# Minibinder mutations against the Twin-arginine translocation pathway signal

The target was the bacterial protein annotated as Twin-arginine translocation pathway signal.

Target sequence: MNRRQFLTAAAWTPIVVVLGAKLTATIRPYPLQHLLTQLRALKHDALRSSGSWTVSEILQHCAQSIRYSISGYPQAYSALFQNTAGKLALNLFAATGSMHHPLDQPIPGAPALIPELPNDVALHELTFELQQFINWQGPLAPHFAYGSLTKAQYYSVHYLHLQSHLAEIS

Starting binder: MTEEERKALLEVVRKYAKEGPMSAIDLFIKAKADYQEFRKKHPKSKLDALEFFYFIYDELEKEQ

Predicted structure:
């Protein structure tokens, strides 16, 4: 991993995460069914983004993240990063119940987001992928930043990741 | 929409269905390119790019 790749990878990890970790940090299950119900209740034509991405881009990004947990991420950070900074960040997010990361960082190697894709299409894609993940009983692909995860860990990762991005949609 | 336009759109739907499932992103990209070909063949059509895409998107969702 070169310096540029490492600096890009580090953007997915809070700089002070090690100092904030608690001894009892655990991965807690989060109710993705609740998020799915909330997403299905959204009125796509009234949505607004407070961040640098459009509503559609946020929804597309979240859908990509969920789909790749089944189909495989296009690129992955080094095993060294995954087993050190990646796992530390994951433990901190689980302990705090909150994921803090840049909200305009695309998934490494993923296709570009399309700002003009209609909101209802992007929302339907996200709810579809989330439902597919909830129902999925097969093997899961390693996370690009966190490495291999159990279904329960991925359940929590998807919940926290969606929650962080959905905070920019009103 | 004219019957001629509907036939042309259904041909595109059948082509995409043969290619198998694709993401909404990939579909949108392909439909934008095929809309340009549609405009060349149907220069009098009042169908815009979004209407073209939505027709195909809705039809594929029913079949897949």
């Amino acid at each position: 991993m070169n310096r540029r790749q490492f600096l890009t990878a580090a953007a997915w990890t809070p700089i002070v995460v090690v100092l904030g970790a608690k001894l009892t940090a655990t991965i807690r299950p989060y109710p993705l069914q609740h998020l799915l119900t909330q997403l299905r209740a959204l009125k796509h034509d009234a949505l607004r983004s407070s961040g640098s991405w459009t509503v559609s881009e946020i929804l597309q990004h979240c859908a990509q993240s969920i789909r790749y947990s089944i189909s495989g991420y296009p690129q992955a950070y080094s095993a060294l990063f995954q087993n050190t900074a990646g796992k530390l960040a994951l433990n901190l997010f689980a302990a705090t119940g909150s994921m803090h990361h840049p909200l305009d960082q695309p998934i490494p190697g993923a296709p570009a987001l399309i700002p003009e894709l209609p909101n209802d299409v992007a929302l339907h894609e996200l709810t579809f992928e989330l439902q597919q993940f909830i129902n999925w009983q097969g093997p899961l692909a390693p996370h690009f930043a966190y490495g291999s995860l159990t279904k329960a860990q991925y359940y929590s990762v998807h919940y926290l990741h969606l929650q962080s991005h959905l905070a920019e949609i009103s | 929409m004219t019957e001629e336009e509907r036939k042309a759109l259904l041909e595109v739907v059948r082509k995409y269905a043969k290619e198998g499932p694709m993401s909404a992103i990939d579909l949108f990209i392909k439909a934008k390119a095929d809309y340009q070909e549609f405009r060349k063949k149907h220069p009098k059509s009042k169908l815009d790019a979004l209407e073209f895409f939505y027709f195909i998107y809705d039809e594929l969702e029913k079949e897949q």

All structures and binding outcomes here came from computation, and none was measured.

## Binder helices 2 and 3

The first candidate combined I25->N in helix 2 with F53->W in helix 3, and its computed binding went down. It traded a hydrophobic side chain for a small amide and enlarged an aromatic ring. Neither it nor the starting design could be placed reliably on the target, so there were no contacts to explain the drop.

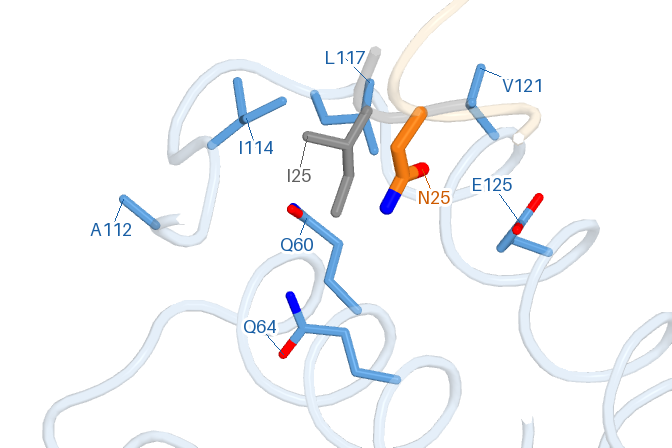
Binder mutation I25->N near target Q60, I114, L117 and E125, with the old side chain in gray, the new one in orange and target residues in blue. The close-ups each come from a single predicted structure, whose polar contacts are dashed; the text follows the consensus of the predictions, so the two can differ.

Pairing A24->V with Y57->T also had a negative predicted effect. Each helix received a beta-branched residue, a type that helices accommodate poorly, and helix 3 lost a ring. Either could have mattered, but the binding mode remained undefined.

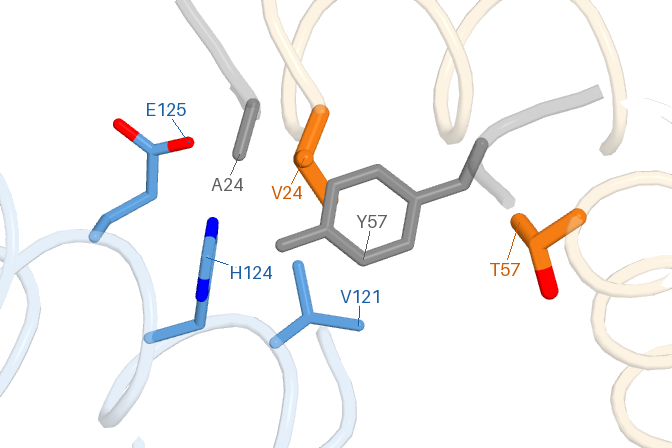
Binder mutations A24->V and Y57->T with target V121, H124 and E125.

F28->I together with Y54->W was expected to reduce affinity. Helix 2 gave up an aromatic side chain while helix 3 gained a bulkier one, and again no dependable arrangement on the target emerged.

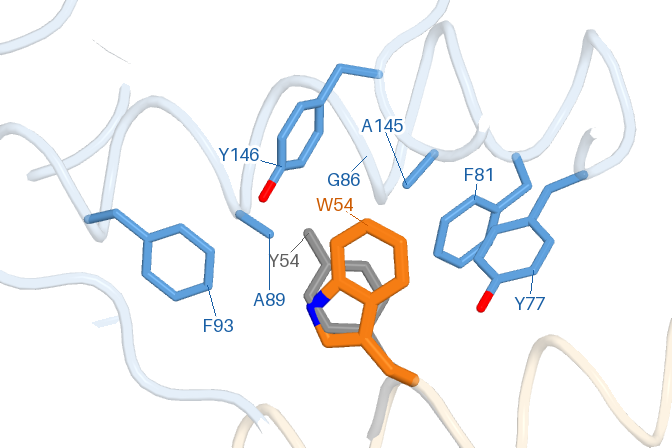
Binder mutation Y54->W near target Y77, F81, F93 and Y146, with the old binder superposed on the new pose.

With F28->L and E61->I, computed binding fell. Leucine kept position 28 hydrophobic, and isoleucine removed a charge from helix 3, but the docking was too uncertain to say which was responsible.

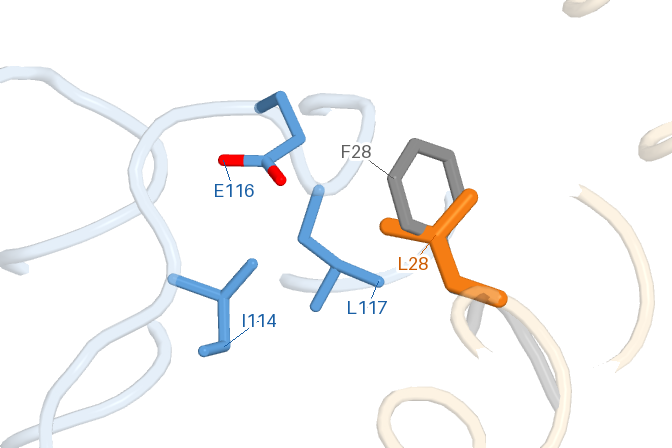
Binder mutation F28->L beside target I114, E116 and L117, with the old binder superposed on the new pose.

The next candidate carried F53->R and Y54->F, and the predicted effect was negative. These neighboring mutations in helix 3 replaced a ring with a flexible cation and removed a hydroxyl. No trustworthy interface appeared, and the starting design remained the incumbent.

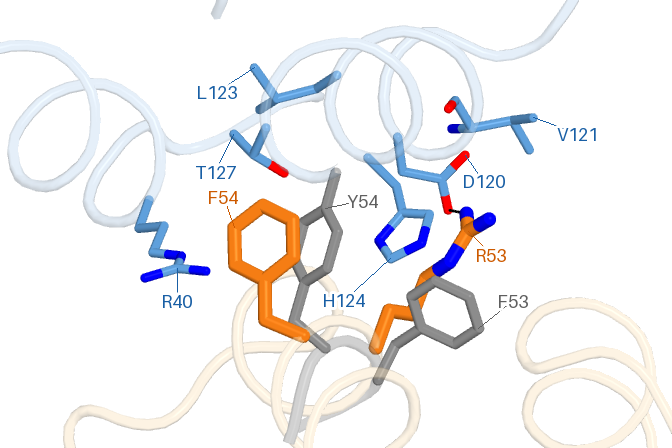
Binder mutations F53->R and Y54->F near target R40, D120, V121 and H124, with the old binder superposed on the new pose.

A24->P with F53->W was expected to enhance affinity greatly, and this candidate became the incumbent. The binder now had a well-defined position. Its P24, at the start of helix 2, rested against target H124, E125 and F128, while its W53 lay against V121 and H124 on the same target helix.

Proline fits well in a helix's first turn, where its missing amide hydrogen costs little, and it may have stiffened that end while supplying a compact nonpolar surface. The broad indole of tryptophan plausibly suited the valine and histidine beneath it. W53 had not been enough alongside N25 in the first candidate, but neither mutation was tested alone, so the gain belonged to the pair.

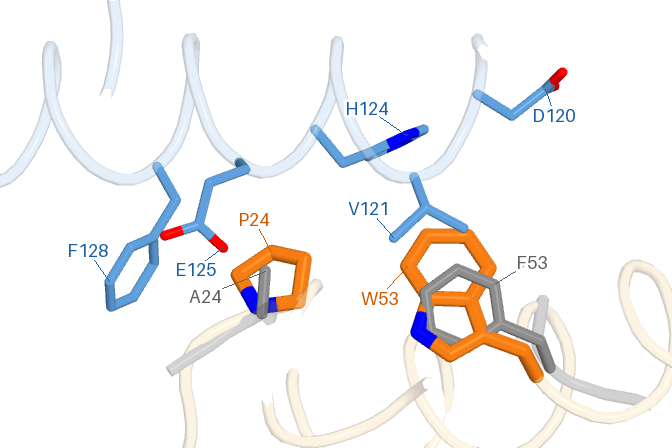
Binder mutations A24->P and F53->W with target D120, V121, H124, E125 and F128, with the old binder superposed on the new pose.

## The start of helix 2 and the flank of helix 3

Computed binding went up when I25->K and I56->L were added, making this the new incumbent. Binder I25 had touched target L117 and E125, with a backbone hydrogen bond to E125. K25 kept all of that, reached target I114 and formed a hydrogen bond to target Q60. Lysine's long hydrocarbon stem can do some of an isoleucine's work while its amine finds a polar partner, which made it the likelier contributor. Binder position 56 had no persistent target contact with either residue, although leucine could have helped by stabilizing helix 3.

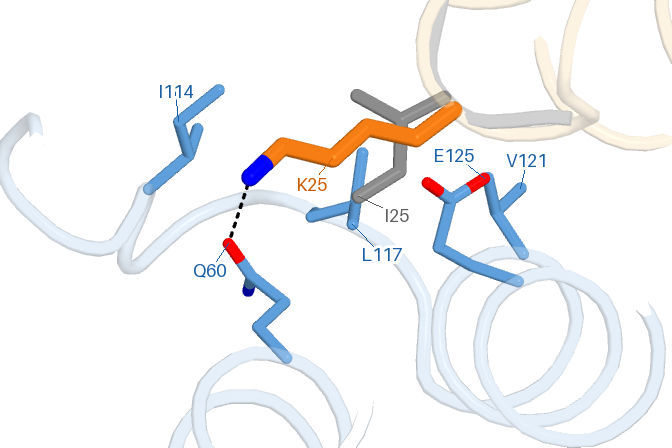
Binder mutation I25->K with target Q60, I114, L117, V121 and E125.

S23->R combined with Y57->F had a negative predicted effect. Binder S23, in the loop leading into helix 2, had hydrogen-bonded to target E125 and touched F128. Arginine lost that bond and gained a salt bridge to target E129, but also brought its positive charge close to target R67. Binder F57 still lay against target H124, as the tyrosine had, while binder I29 lost contact with target I114. The new salt bridge may not have been enough to offset these costs.

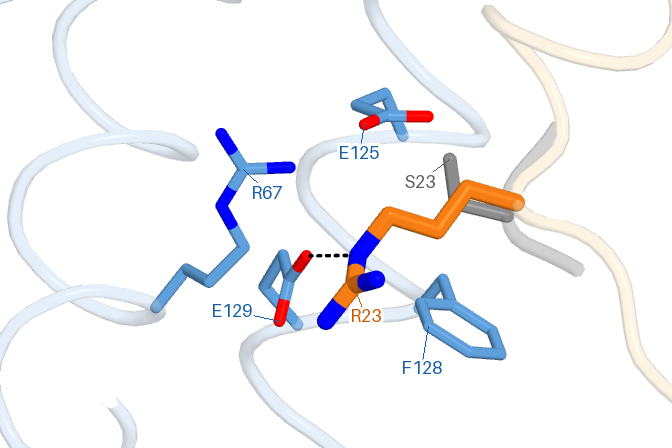
Binder mutation S23->R with target R67, E125, F128 and E129.

Q36->K with Y57->F left computed binding about the same, and the incumbent stayed. Binder position 36, farther along helix 2, made no lasting contact with the target before or after. The ring at binder position 57 stayed against target H124, suggesting that its hydroxyl was dispensable and casting suspicion on R23 in the previous candidate.

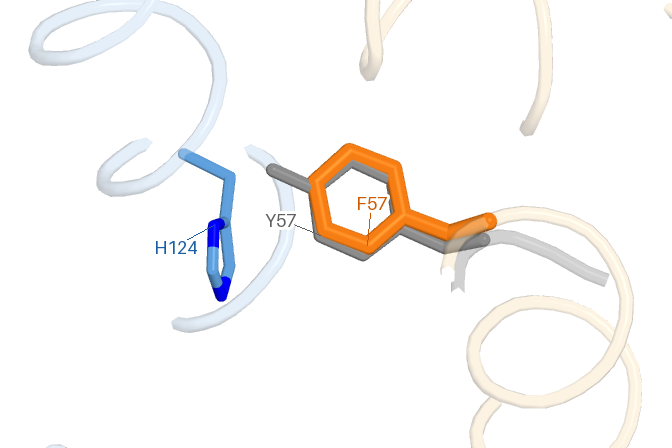
Binder mutation Y57->F with target H124.

For S23->R with F28->Y, the predicted effect was roughly neutral, so neither was kept. Binder R23 again exchanged the hydrogen bond to target E125 for a salt bridge to E129 and an uncomfortable proximity to R67. Binder Y28 covered target L117, P118 and V121 just as phenylalanine had. Arginine at 23 was therefore not always costly. Tyrosine may have compensated for it, or the earlier drop may have needed R23 and F57 together; the contacts did not settle this.

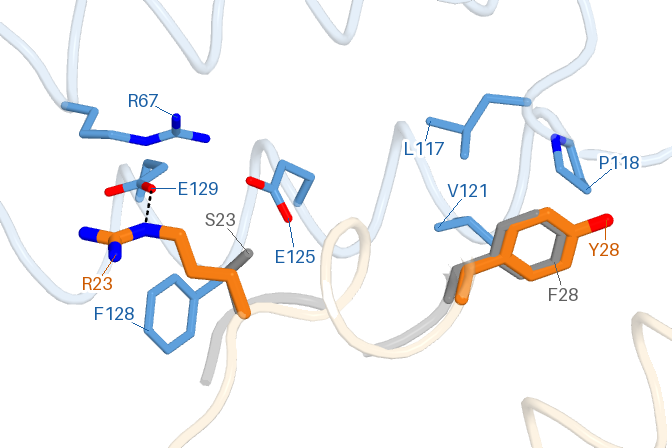
Binder mutations S23->R and F28->Y with target R67, L117, P118, V121, E125 and E129.

## Around the target's 114–118 loop

Computed binding went down sharply with F28->W and L50->D. Binder W28 retained the contacts with target L117, P118 and V121 and extended to E116. In helix 3, binder L50 had lain against target P118 and D120, whereas D50 only grazed P118. Binder K25 also lost its hydrogen bond to target Q60, although binder Y57 gained one to target H124.

Putting a carboxylate where leucine had met an aspartate probably cost nonpolar contact and introduced repulsion. The larger ring at 28 may also have shifted the binder, so the loss could not be assigned to D50 alone.

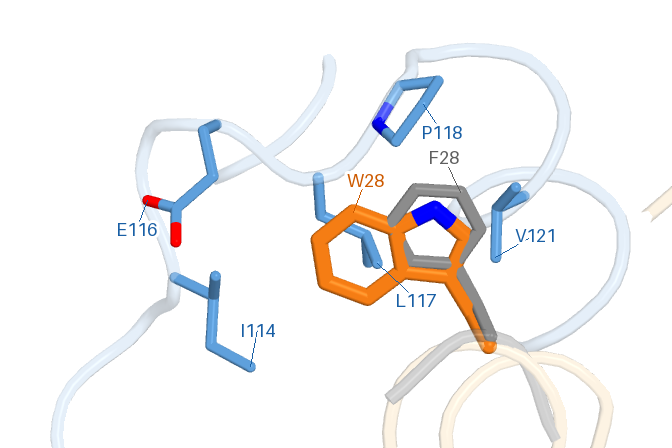
Binder mutation F28->W with target I114, E116, L117, P118 and V121.

The candidate bearing K25->F and L50->T was expected to reduce affinity. Binder F25 preserved the contacts with target I114, L117 and E125, including the backbone hydrogen bond, but could not replace lysine's bond to Q60. The shorter T50 touched target D120 and no longer reached P118. Elsewhere, binder W53 picked up target D120 and binder I29 slipped off target I114. Both candidates that altered L50 had thus weakened the contact with P118 and lost the bond to Q60, leaving either as a plausible cause.

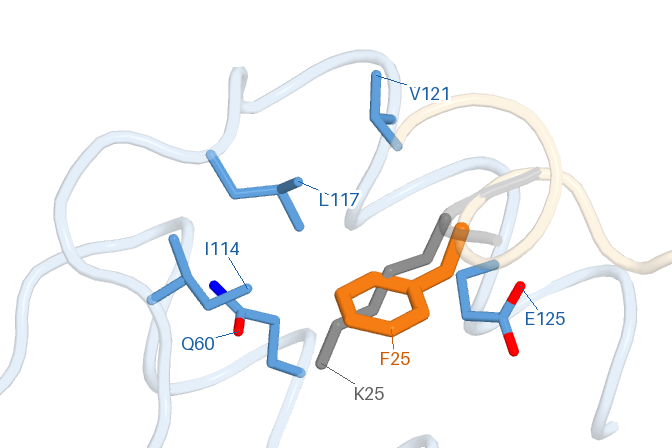
Binder mutation K25->F with target Q60, I114, L117, V121 and E125.

## Facing the target helix at V121 and E125

P24->A with K25->E had a strongly negative predicted effect, and the binder no longer had a reliable placement. Alanine removed the proline ring that had sat against target H124, E125 and F128. Glutamate reversed the charge of a side chain lying next to target E125, where repulsion would be likely. W53 was still present, so it could not hold this candidate in place unaided.

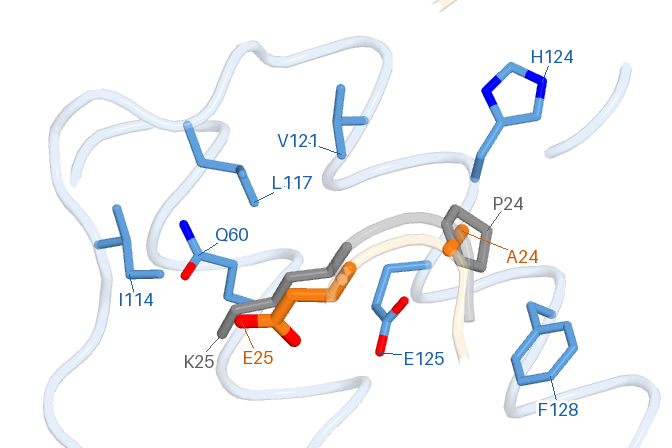
Binder mutations P24->A and K25->E with target Q60, L117, H124, E125 and F128, with the variant superposed on the earlier design's pose.

S23->T and F28->L together were expected to reduce affinity severely. The defined binding mode disappeared despite the conservative look of both mutations. Threonine kept a hydroxyl, but its methyl group may have crowded the approach to target E125 and F128. Leucine lacked the flat surface that binder F28 had spread across target L117, P118 and V121.

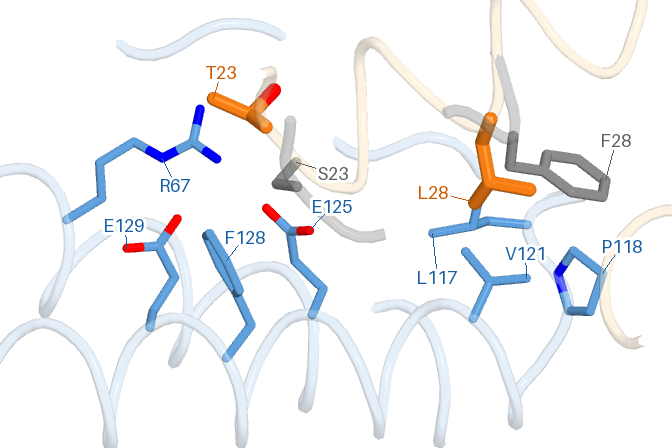
Binder mutations S23->T and F28->L with target L117, P118, V121, E125 and F128, with the variant superposed on the earlier design's pose.

Computed binding also dropped steeply for S23->D with F28->L, and the docking again became uncertain. Aspartate put a negative charge where serine had hydrogen-bonded to target E125, with target E129 nearby. The shared leucine pointed to position 28 as a common cause, although both replacements for S23 could have been harmful in their own right.

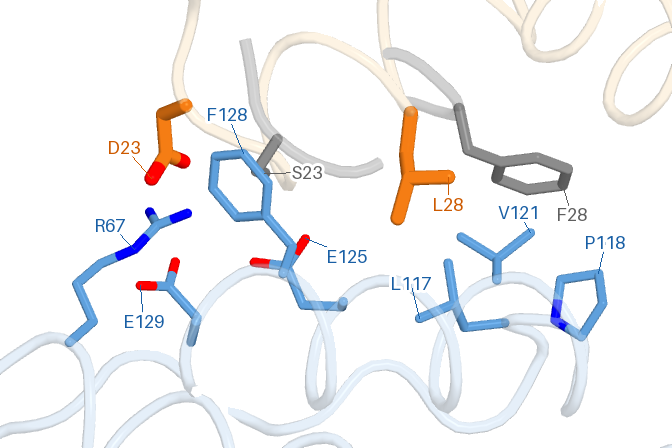
Binder mutations S23->D and F28->L with target R67, L117, V121, E125 and E129, with the variant superposed on the earlier design's pose.

For F28->Q with Y54->N, the predicted effect was large and negative. No credible interface survived the replacement of both rings with amides. Glutamine was probably a poor partner for the target's nonpolar L117, P118 and V121. Binder Y54 had lain against target D120 and H124 and hydrogen-bonded to H44 and D120, and asparagine was likely too short to do the same.

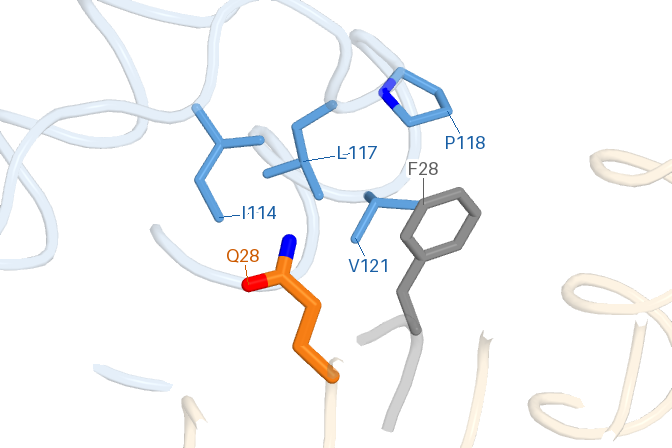
Binder mutation F28->Q with target I114, L117, P118 and V121, with the variant superposed on the earlier design's pose.

## The whole interface

The best design was the incumbent carrying A24->P, I25->K, F53->W and I56->L. Its computed binding was far above that of the start, and its interface was predicted with confidence.

Final binder: MTEEERKALLEVVRKYAKEGPMSPKDLFIKAKADYQEFRKKHPKSKLDALEFWYFLYDELEKEQ

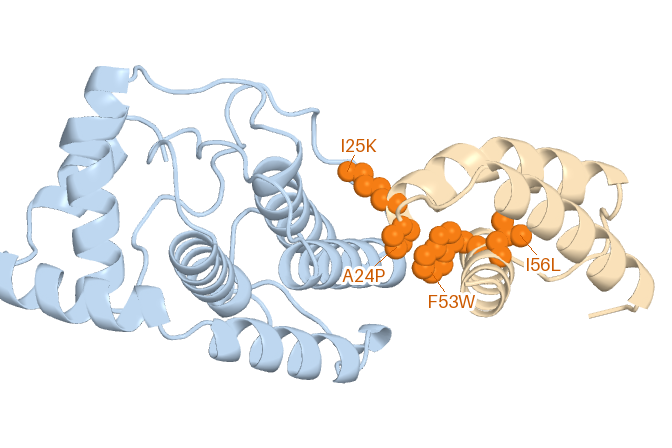
The final complex, with the target in pale blue, the binder in pale orange and side chains that differ from the start as orange spheres.

## What this target wants from a binder

The predictions favored a binder that set the start of helix 2 against target H124, E125 and F128. That meant a small hydrogen-bonding serine at 23, a compact proline at 24, and a lysine at 25 whose stem covered target I114 and L117 while its tip reached Q60.

Over target L117, P118 and V121, they favored a six-membered aromatic ring at binder position 28, either phenylalanine or apparently tyrosine. Binder I29 against target I114 and a salt bridge from binder K32 to target E116 extended this patch, though neither position was mutated.

On helix 3, the favored arrangement had leucine at 50 against target P118 and D120, tryptophan at 53 over V121 and H124, tyrosine at 54 bonding to H44 and D120, and a ring at 57 beside H124.

Because mutations came in pairs, the warnings remained inferences. The predictions disfavored acidic residues at binder positions 23, 25 and 50, all near target carboxylates, as well as shortening L50 or removing the ring at 28.